# Side-chain changes in a nanobody modelled against a Bacillales histidine phosphatase family protein

Target sequence: MDKIFLLRHGMRLDLEDETYWRHYARRPDDTPLSANGIKQALETAEFIKDEGIKHIFASPFFRTLQTANIIAEKLDLKVNIEYGFMEQLAEIWFSAFPEIITQEEAFEIFSNINKDYKSFVMPKFPENISKVDVFERVGKTLEHVFEHYDEPVLIVGHGASVWETTRNLWEKGRATEYPPEEYNQKMCALHKFTFQDGKWELVKSTTDHLSYIDTWS

Starting nanobody (VHH) sequence: QVQLVESGGGLVQPGGSLRLSCAASGFISDRRVLGWYRQAPGKQRELVARFIGGGRTEYADSVKGRFTISGDNAKNTVYLQMNSLKPEDTAVYYCNAQLYDYRRPEEVDNYWGQGTQVTVSS

Modelled complex:
Amino acid sequence: MDKIFLLRHGMRLDLEDETYWRHYARRPDDTPLSANGIKQALETAEFIKDEGIKHIFASPFFRTLQTANIIAEKLDLKVNIEYGFMEQLAEIWFSAFPEIITQEEAFEIFSNINKDYKSFVMPKFPENISKVDVFERVGKTLEHVFEHYDEPVLIVGHGASVWETTRNLWEKGRATEYPPEEYNQKMCALHKFTFQDGKWELVKSTTDHLSYIDTWS
Amino acid sequence: QVQLVESGGGLVQPGGSLRLSCAASGFISDRRVLGWYRQAPGKQRELVARFIGGGRTEYADSVKGRFTISGDNAKNTVYLQMNSLKPEDTAVYYCNAQLYDYRRPEEVDNYWGQGTQVTVSS
């Protein structure tokens, strides 16, 4: 494998319409995309359609599946639901392992879920507030991806899980140095890595494809 | 950076009520914990109430059923409704904001207001 894309999910409904979400949410921790988030996912799909992506992995949260499925429809691909790419599961953010969309519900709601894929990693709850637990589980998840897939991949995750996946890629063939400071942390920011001389190089970290840029990150 | 300004403190009789407000400026993180702490003379600062993830709230045992934290992140405002006030509630009340960077979640940016005095006296 010589090319990998990391994508943070699009803009969240709960941040744009907090009052509505707080009063009506069935699963408070499983916010969907806002209208702006959907637009971001569509713009991302158009931006990467010719990159030769052959496999899509997504965190099981509604917002990450929504983002991934929009892209999968454009690329005529399926989405592999992979729990190893979940957000950090610290007690400060969640009271328990979060209640999220079930796989059965995802198969009914989303057109492009790969029903044959079985998640490799199941995260524990709680995870430490430090980044160690997330770094380790996304690292194991990446090893599984590299063992079974040789074609370019897209991974759709969250703020912490995309960052720790970036660190795992960057650290390969290097000391434990942090990636370049140009890392774009915005929702629906796209990160392109290419494998060069035994190392993953971050060749793009961008929101230039987006018409809407969030102010929460 | 982030500034927090409390208001609504004052002198009240036992059994009375007060509503504290905290106005925040410069607040931009989607990873935040907002809350109220208090410090009585000669005592350590203690948690009163805070928002934690998943829409949950956490209260000190001494205030459960009497105090209610509320707020609106879109308006950068946090409230503390204090009912059935007791002399033991006399303290300086501080608004607190903890902002987390998902890239360095073990490093928290901790912001405190200047405090507002609450005095419960007959």
């Amino acid at each position: 494998m010589d090319k990998i894309f990391l994508l943070r999910h699009g803009m969240r409904l709960d941040l744009e319409d907090e009052t509505y979400w707080r009063h009506y949410a069935r699963r408070p921790d499983d916010t969907p995309l806002s209208a702006n988030g959907i637009k971001q996912a569509l713009e991302t799909a158009e931006f990467i359609k010719d990159e030769g992506i052959k496999h899509i992995f997504a965190s099981p949260f509604f917002r990450t599946l929504q983002t991934a499925n929009i892209i999968a429809e454009k690329l005529d691909l399926k989405v592999n639901i992979e729990y190893g790419f979940m957000e950090q599961l610290a007690e400060i953010w969640f009271s328990a392992f979060p209640e999220i969309i079930t796989q059965e519900e995802a198969f009914e709601i989303f057109s492009n879920i790969n029903k044959d894929y079985k998640s490799f990693v199941m995260p524990k709850f709680p995870e430490n507030i430090s980044k160690v637990d997330v770094f380790e589980r996304v690292g194991k998840t990446l090893e599984h991806v590299f063992e079974h897939y040789d074609e370019p991949v897209l991974i759709v995750g969250h703020g912490a899980s995309v960052w720790e996946t970036t660190r795992n890629l960057w650290e390969k063939g290097r000391a434990t140095e942090y990636p370049p400071e140009e890392y774009n942390q915005k929702m629906c920011a796209l990160h392109k890595f290419t494998f060069q001389d035994g190392k993953w190089e971050l060749v793009k970290s961008t929101t230039d494809h987006l018409s809407y840029i969030d102010t929460w990150s | 950076q982030v500034q927090l300004v409390e208001s609504g403190g004052g002198l009240v009789q036992p059994g009375g009520s007060l509503r504290l407000s905290c106005a925040a400026s410069g607040f931009i993180s989607d990873r935040r914990v907002l809350g109220w702490y208090r410090q009585a003379p000669g005592k350590q600062r203690e948690l009163v109430a805070r928002f934690i993830g998943g829409g949950r709230t956490e209260y000190a045992d001494s205030v459960k059923g009497r105090f209610t934290i509320s707020g609106d992140n879109a308006k950068n405002t946090v409230y503390l409704q204090m009912n059935s006030l007791k002399p033991e509630d006399t303290a300086v009340y501080y608004c607190n904001a903890q902002l987390y960077d998902y890239r360095r979640p073990e490093e928290v940016d901790n912001y405190w207001g200047q405090g507002t005095q609450v005095t419960v006296s007959s």

The site combines the target's charged Arg8, Arg12 and Glu87, a loop bearing Ile92 and Trp93, a patch around Gly159, Trp163 and Gln185, and Trp216 near the C terminus. Residues are numbered sequentially along each chain, not by an antibody scheme.

All structures and binding outcomes here are computed predictions, and none is an experimental measurement. Each candidate is made from and compared with the reference, the best design up to that point.

## 1. S29R+D30E

In the binder's CDR1, Ser29 grazes target Trp216, while Asp30 forms salt bridges with target Arg8 and Arg12 and a backbone hydrogen bond with Trp216.

The candidate ranks better and becomes the reference. Glu30 gives up the Arg12 bridge but keeps the other bonds, packs against target Leu15 and Trp216, and hydrogen-bonds to Ser217. Arg29 still only grazes Trp216, so the longer acid is the likelier contributor, although neither change is tested alone.

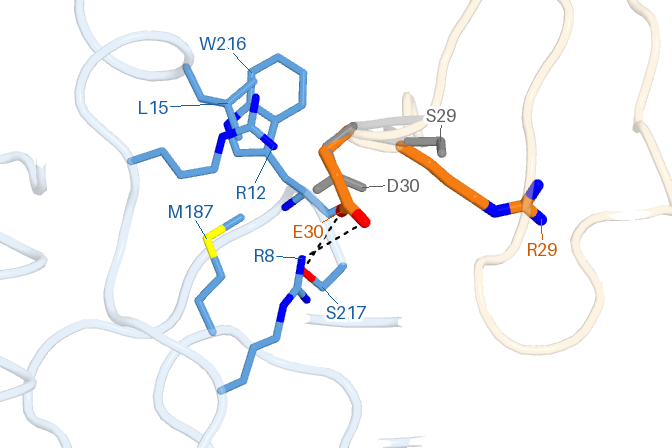
D30E and S29R near target Arg8, Arg12 and Trp216, with old side chains gray, new ones orange and target residues blue. These views use one predicted model apiece and draw its polar contacts as dashes; the text goes by what most predictions agree on, which may be fewer bonds.

## 2. V33I

Binder Val33, in CDR1, rests against target Ile92.

The ranking is essentially unchanged, and the reference keeps valine. Isoleucine also reaches target Trp93, but this extra hydrophobic contact apparently adds little.

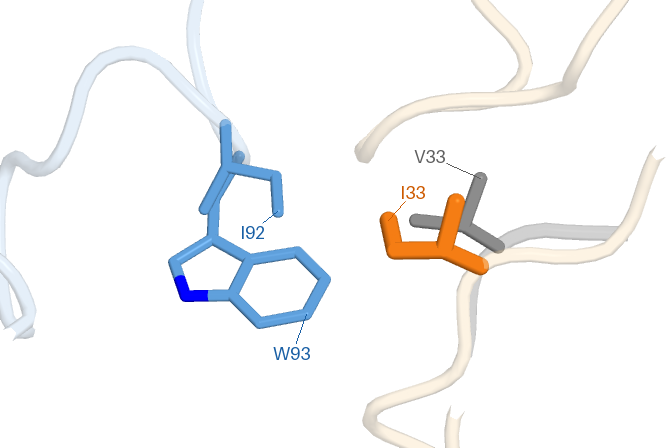
V33I beside target Ile92 and Trp93.

## 3. G55R

Gly55, in the binder's CDR2, has no persistent contact with the target.

This candidate ranks better, and the change is carried forward. Arg55 forms salt bridges with target Asp14 and Asp29, which probably outweigh repulsion from the nearby target Arg12. Binder Val33 and Ile52 also settle against target Trp93, while Gly53 loses a backbone bond to Ile92.

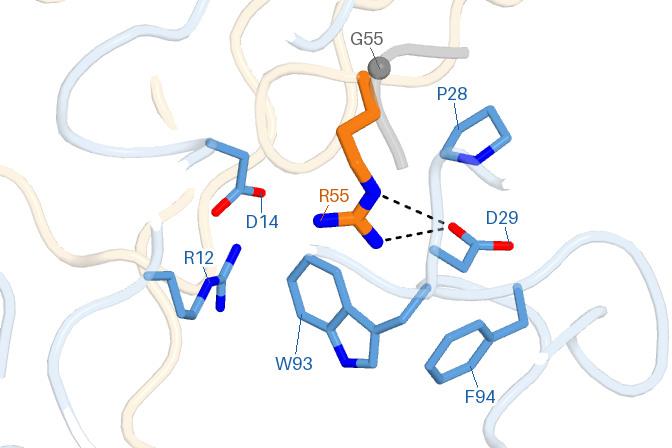
G55R with target Arg12, Asp14 and Asp29.

## 4. E30G+R32L+F51Y

Binder Glu30 bridges to target Arg8 and touches Leu15, Trp216 and Ser217. Binder Arg32 lies against target Trp216, and Phe51, in CDR2, against target Arg22.

Together the changes rank far worse and are dropped. Gly30 merely brushes Trp216, and Leu32 makes no lasting contact. Tyr51 hydrogen-bonds to target Glu18 and Arg22, but this seems too little to offset CDR1 losing its hold on Arg8 and Trp216.

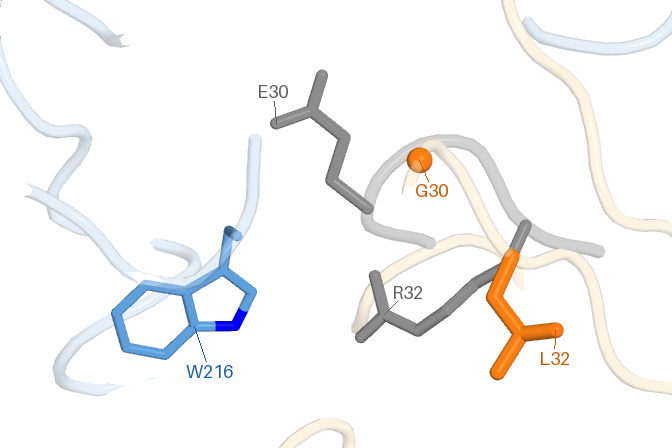
E30G and R32L near target Trp216, with the old binder laid onto the new pose.

## 5. I28R+Y102N

Binder Ile28, in CDR1, lightly touches target Thr215 and Trp216. Tyr102, in CDR3, packs against target Gly159, Ala160, Trp163 and Gln185 and hydrogen-bonds to the Gln185 backbone.

The pair ranks worse, so the reference stands. Arg28 packs against Thr215 and Trp216 and hydrogen-bonds to Thr215, but Asn102 retains only Gly159. A small amide probably cannot fill the space the aromatic ring occupies.

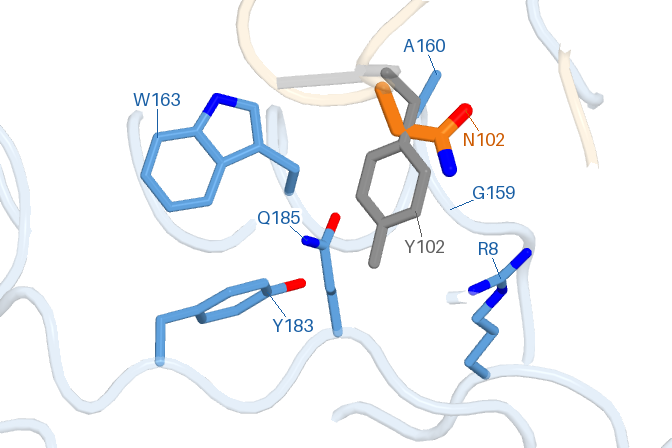
Y102N among target Gly159, Ala160, Trp163 and Gln185.

## 6. I28V+Y102Q

The same binder positions change: Ile28, at the edge of target Thr215 and Trp216, and Tyr102, in the Trp163 patch.

The result ranks far worse and is set aside. Val28 touches as lightly as isoleucine, whereas Gln102 keeps only Gly159 and neighbouring Arg103 loses a hydrogen bond to target Gln185. The missing ring is again the likely cause.

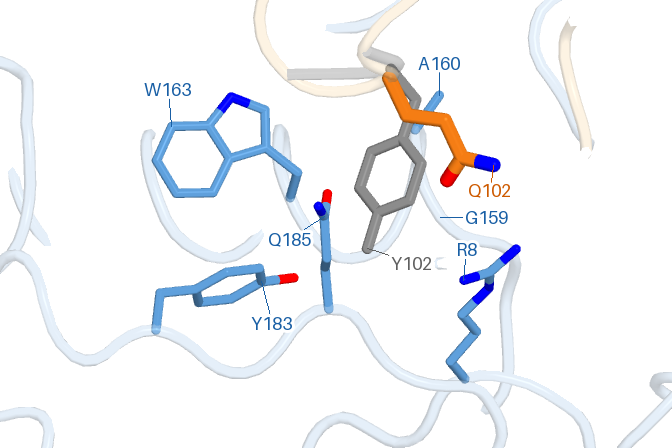
Y102Q with target Gly159, Trp163 and Gln185.

## 7. R31Y+Y102P+R103S

Binder Arg31, in CDR1, bridges to target Glu87, hydrogen-bonds to Gln88 and lies against Trp93. Binder Tyr102 and Arg103 share target Trp163 and Gln185, with Arg103 also reaching Tyr183.

This combination ranks far worse and is rejected. Its placement on the target is too uncertain for contacts to be read. Disrupting anchors in two loops at once is a plausible explanation.

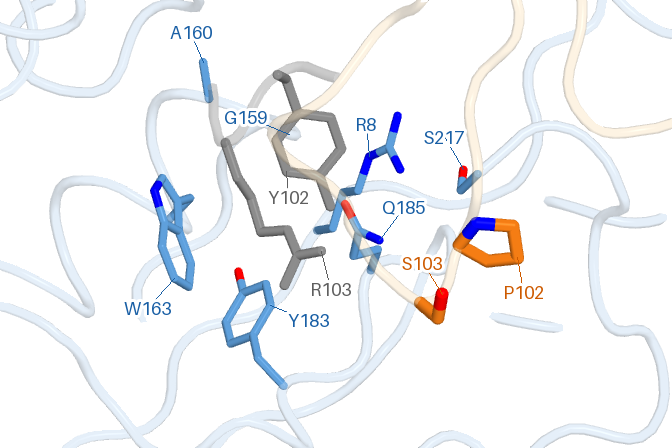
Y102P and R103S near target Trp163, Tyr183 and Gln185, with the variant laid onto the earlier design's pose.

## 8. R56Y+Y102T

Binder Arg56, in CDR2, hydrogen-bonds to the backbone of target Ile92, and Tyr102 occupies the Trp163 patch.

The candidate ranks worse, and neither change is kept. Tyr56 instead packs against and hydrogen-bonds to target Asp29. Thr102 reaches only Gly159, and binder Arg103 loses contact with target Tyr183. Either change could account for the decline.

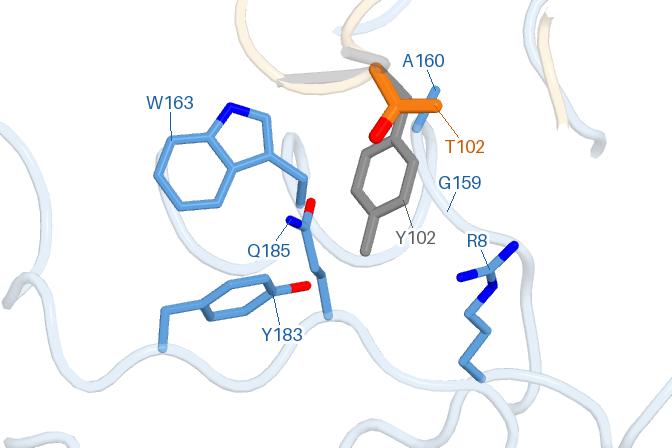
Y102T beside target Gly159, Trp163 and Tyr183.

## 9. R55S+D101N

Binder Arg55 pairs with target Asp14 and Asp29, while Asp101, in CDR3, just reaches target Gln185.

The reference stays, as this pair ranks far worse. Asn101 gains a backbone hydrogen bond with target Lys131, but Ser55 has no stable partner, and binder Arg31 loses its bond to target Gln88. The lost salt bridges probably matter most, in line with candidate 3.

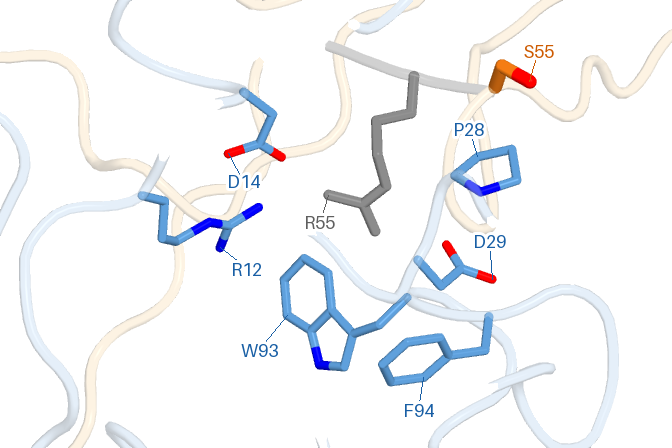
R55S near target Arg12, Asp14 and Asp29.

## 10. F27S+E30M+Y102R

In CDR1, binder Phe27 lies against target Trp216 and Ser217, and Glu30 pairs with target Arg8. Binder Tyr102 sits against target Trp163.

These changes rank far worse and are discarded. No reliable pose emerges, so any explanation is tentative: methionine cannot form the salt bridge, both rings are gone, and Arg102 might bring positive charge close to Arg8.

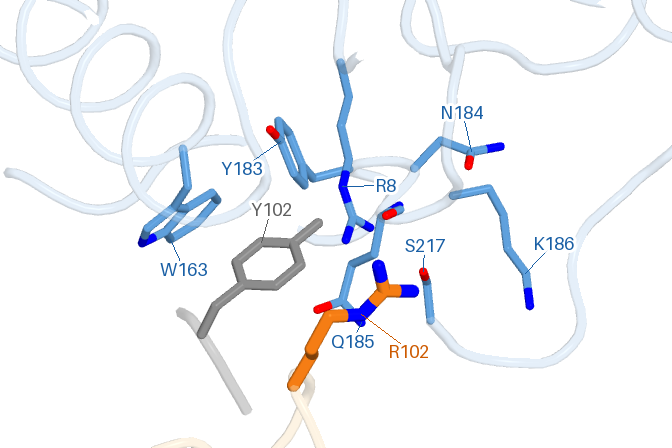
Y102R near target Arg8, Trp163 and Gln185, with the variant laid onto the earlier design's pose.

## 11. R56F

Binder Arg56 hydrogen-bonds to the backbone of target Ile92.

Phenylalanine ranks worse, and arginine stays. The ring packs against target Ser95 but cannot donate a hydrogen bond. Binder Arg55 also loses its bridge to target Asp14, and Val33 its contact with Trp93, suggesting that Arg56 helps position its neighbours.

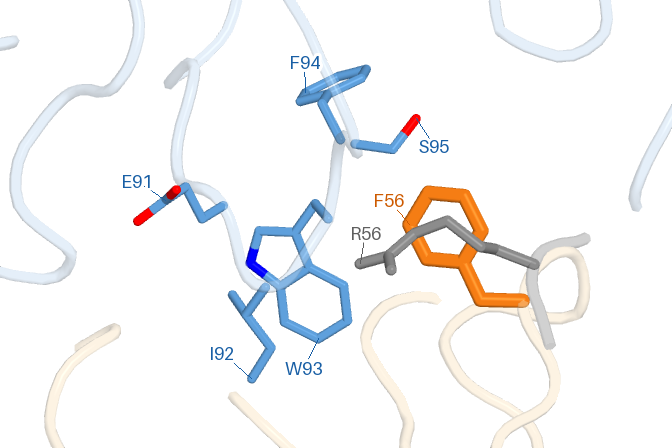
R56F alongside target Glu91, Ile92, Trp93 and Ser95.

## 12. R55K+D101E+R103H

Binder Arg55 spans target Asp14 and Asp29, and Asp101 skims target Gln185. Binder Arg103 packs against target Trp163, Tyr183 and Gln185, hydrogen-bonding to Trp163 and Gln185.

The set ranks worse and is not adopted. Lys55 bridges only to Asp29, and Glu101 skims target Lys131. His103 no longer reaches Tyr183, while the unchanged Tyr102 loses Trp163 and Gln185. Lysine's narrower bonding reach and the loosened CDR3 may both contribute.

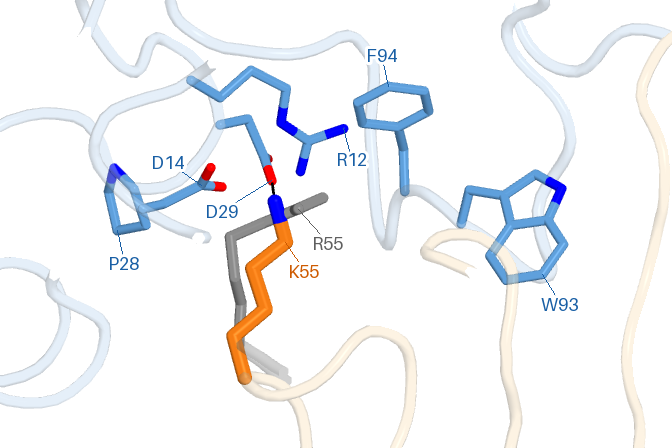
R55K with target Arg12, Asp14 and Asp29.

## 13. I28L+G53S+R103M

Binder Ile28 is in slight contact with target Thr215 and Trp216, as is Gly53, in CDR2, with target Trp93. Binder Arg103 lies across target Trp163, Tyr183 and Gln185.

Here the candidate ranks better and replaces the reference. Leu28 and Ser53 remain marginal contacts. Met103 gives up arginine's hydrogen bonds but keeps its packing and adds target Pro180, while Tyr102 now also touches target Arg8. A flexible nonpolar chain plausibly suits this ring-lined surface, though methionine is not tested alone.

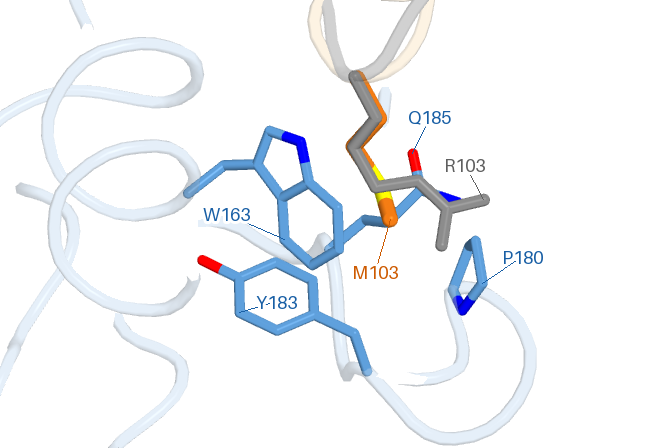
R103M against target Trp163, Pro180, Tyr183 and Gln185.

## 14. L28P+S53D

Binder Leu28 brushes target Thr215 and Trp216, and Ser53 brushes target Trp93.

This pair ranks far worse, leaving the reference in place. Pro28 packs against Trp216 and Asp53 against Trp93, yet binder Glu30 loses its backbone bond to Trp216 and Arg31 its bond to target Gln88. Proline may distort CDR1, or a charge may be costly against the tryptophan ring.

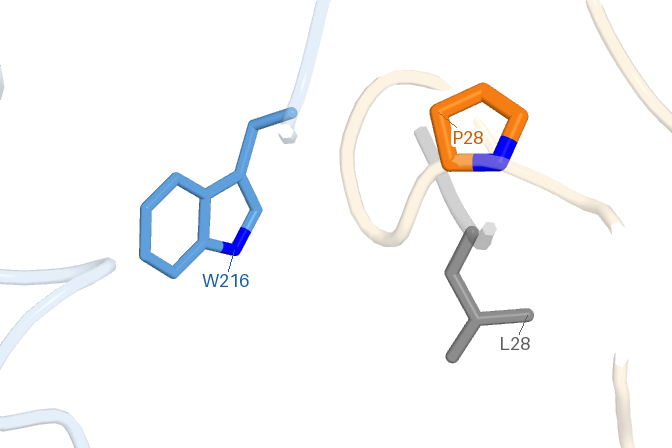
L28P beside target Trp216.

## 15. R31V+Y102T

Binder Arg31 engages target Glu87, Gln88 and Trp93, and Tyr102 engages target Arg8 and the Trp163 patch.

The candidate ranks far worse and is not kept. The nanobody adopts a different pose, with Val31 against target Ile129 and Thr102 hydrogen-bonded to target Arg167 and Glu177. Without the salt bridge and the ring, the original orientation apparently no longer holds.

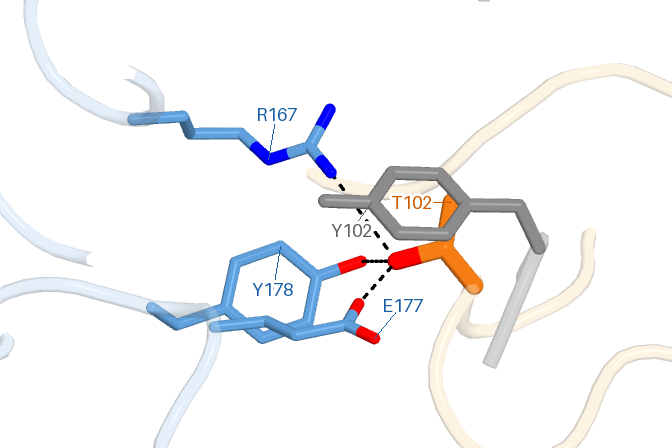
Y102T near target Arg167, Glu177 and Tyr178, with the old binder laid onto the new pose.

## The final design and what the target favors

The best design is candidate 13, carrying I28L+S29R+D30E+G53S+G55R+R103M. It ranks far better than the starting nanobody, and its interface is predicted with confidence.

Final sequence: QVQLVESGGGLVQPGGSLRLSCAASGFLRERRVLGWYRQAPGKQRELVARFISGRRTEYADSVKGRFTISGDNAKNTVYLQMNSLKPEDTAVYYCNAQLYDYMRPEEVDNYWGQGTQVTVSS

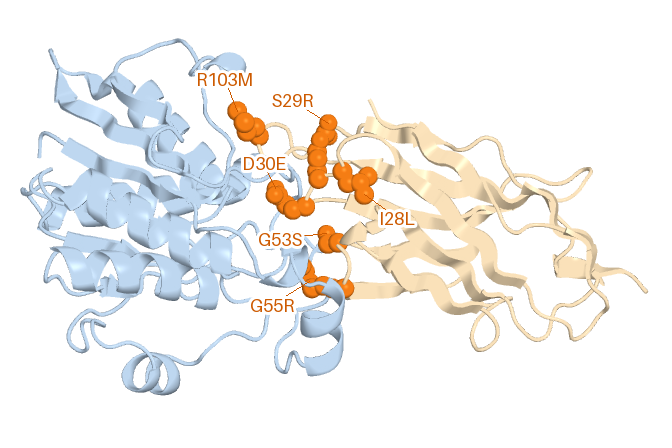
The final complex, with the target pale blue, the binder pale orange and side chains that differ from the start as orange spheres.

In CDR1, the predictions favor an acid at binder position 30, facing target Arg8, and arginine at 31, facing Glu87 and Gln88. In CDR2, they favor arginine at 55, between target Asp14 and Asp29, and a hydrogen-bond donor such as arginine at 56, along the Glu91 and Ile92 backbone. These two preferences have the clearest support, since each rests on a single change.

In CDR3, the predictions favor tyrosine at 102 and a long side chain such as methionine at 103, both against target Trp163 and Gln185. Every candidate that replaces Tyr102 ranks worse or far worse, although each carries other changes too. Binder Val33, Ile52 and Tyr100 supply packing around target Trp93, and enlarging position 33 to isoleucine brings no predicted benefit.

The predictions disfavor removing the charges at 30, 31 or 55, placing a ring at 56, taking the ring from 102, and combining proline at 28 with aspartate at 53. New contacts at the rim do not appear to repay the loss of these anchors.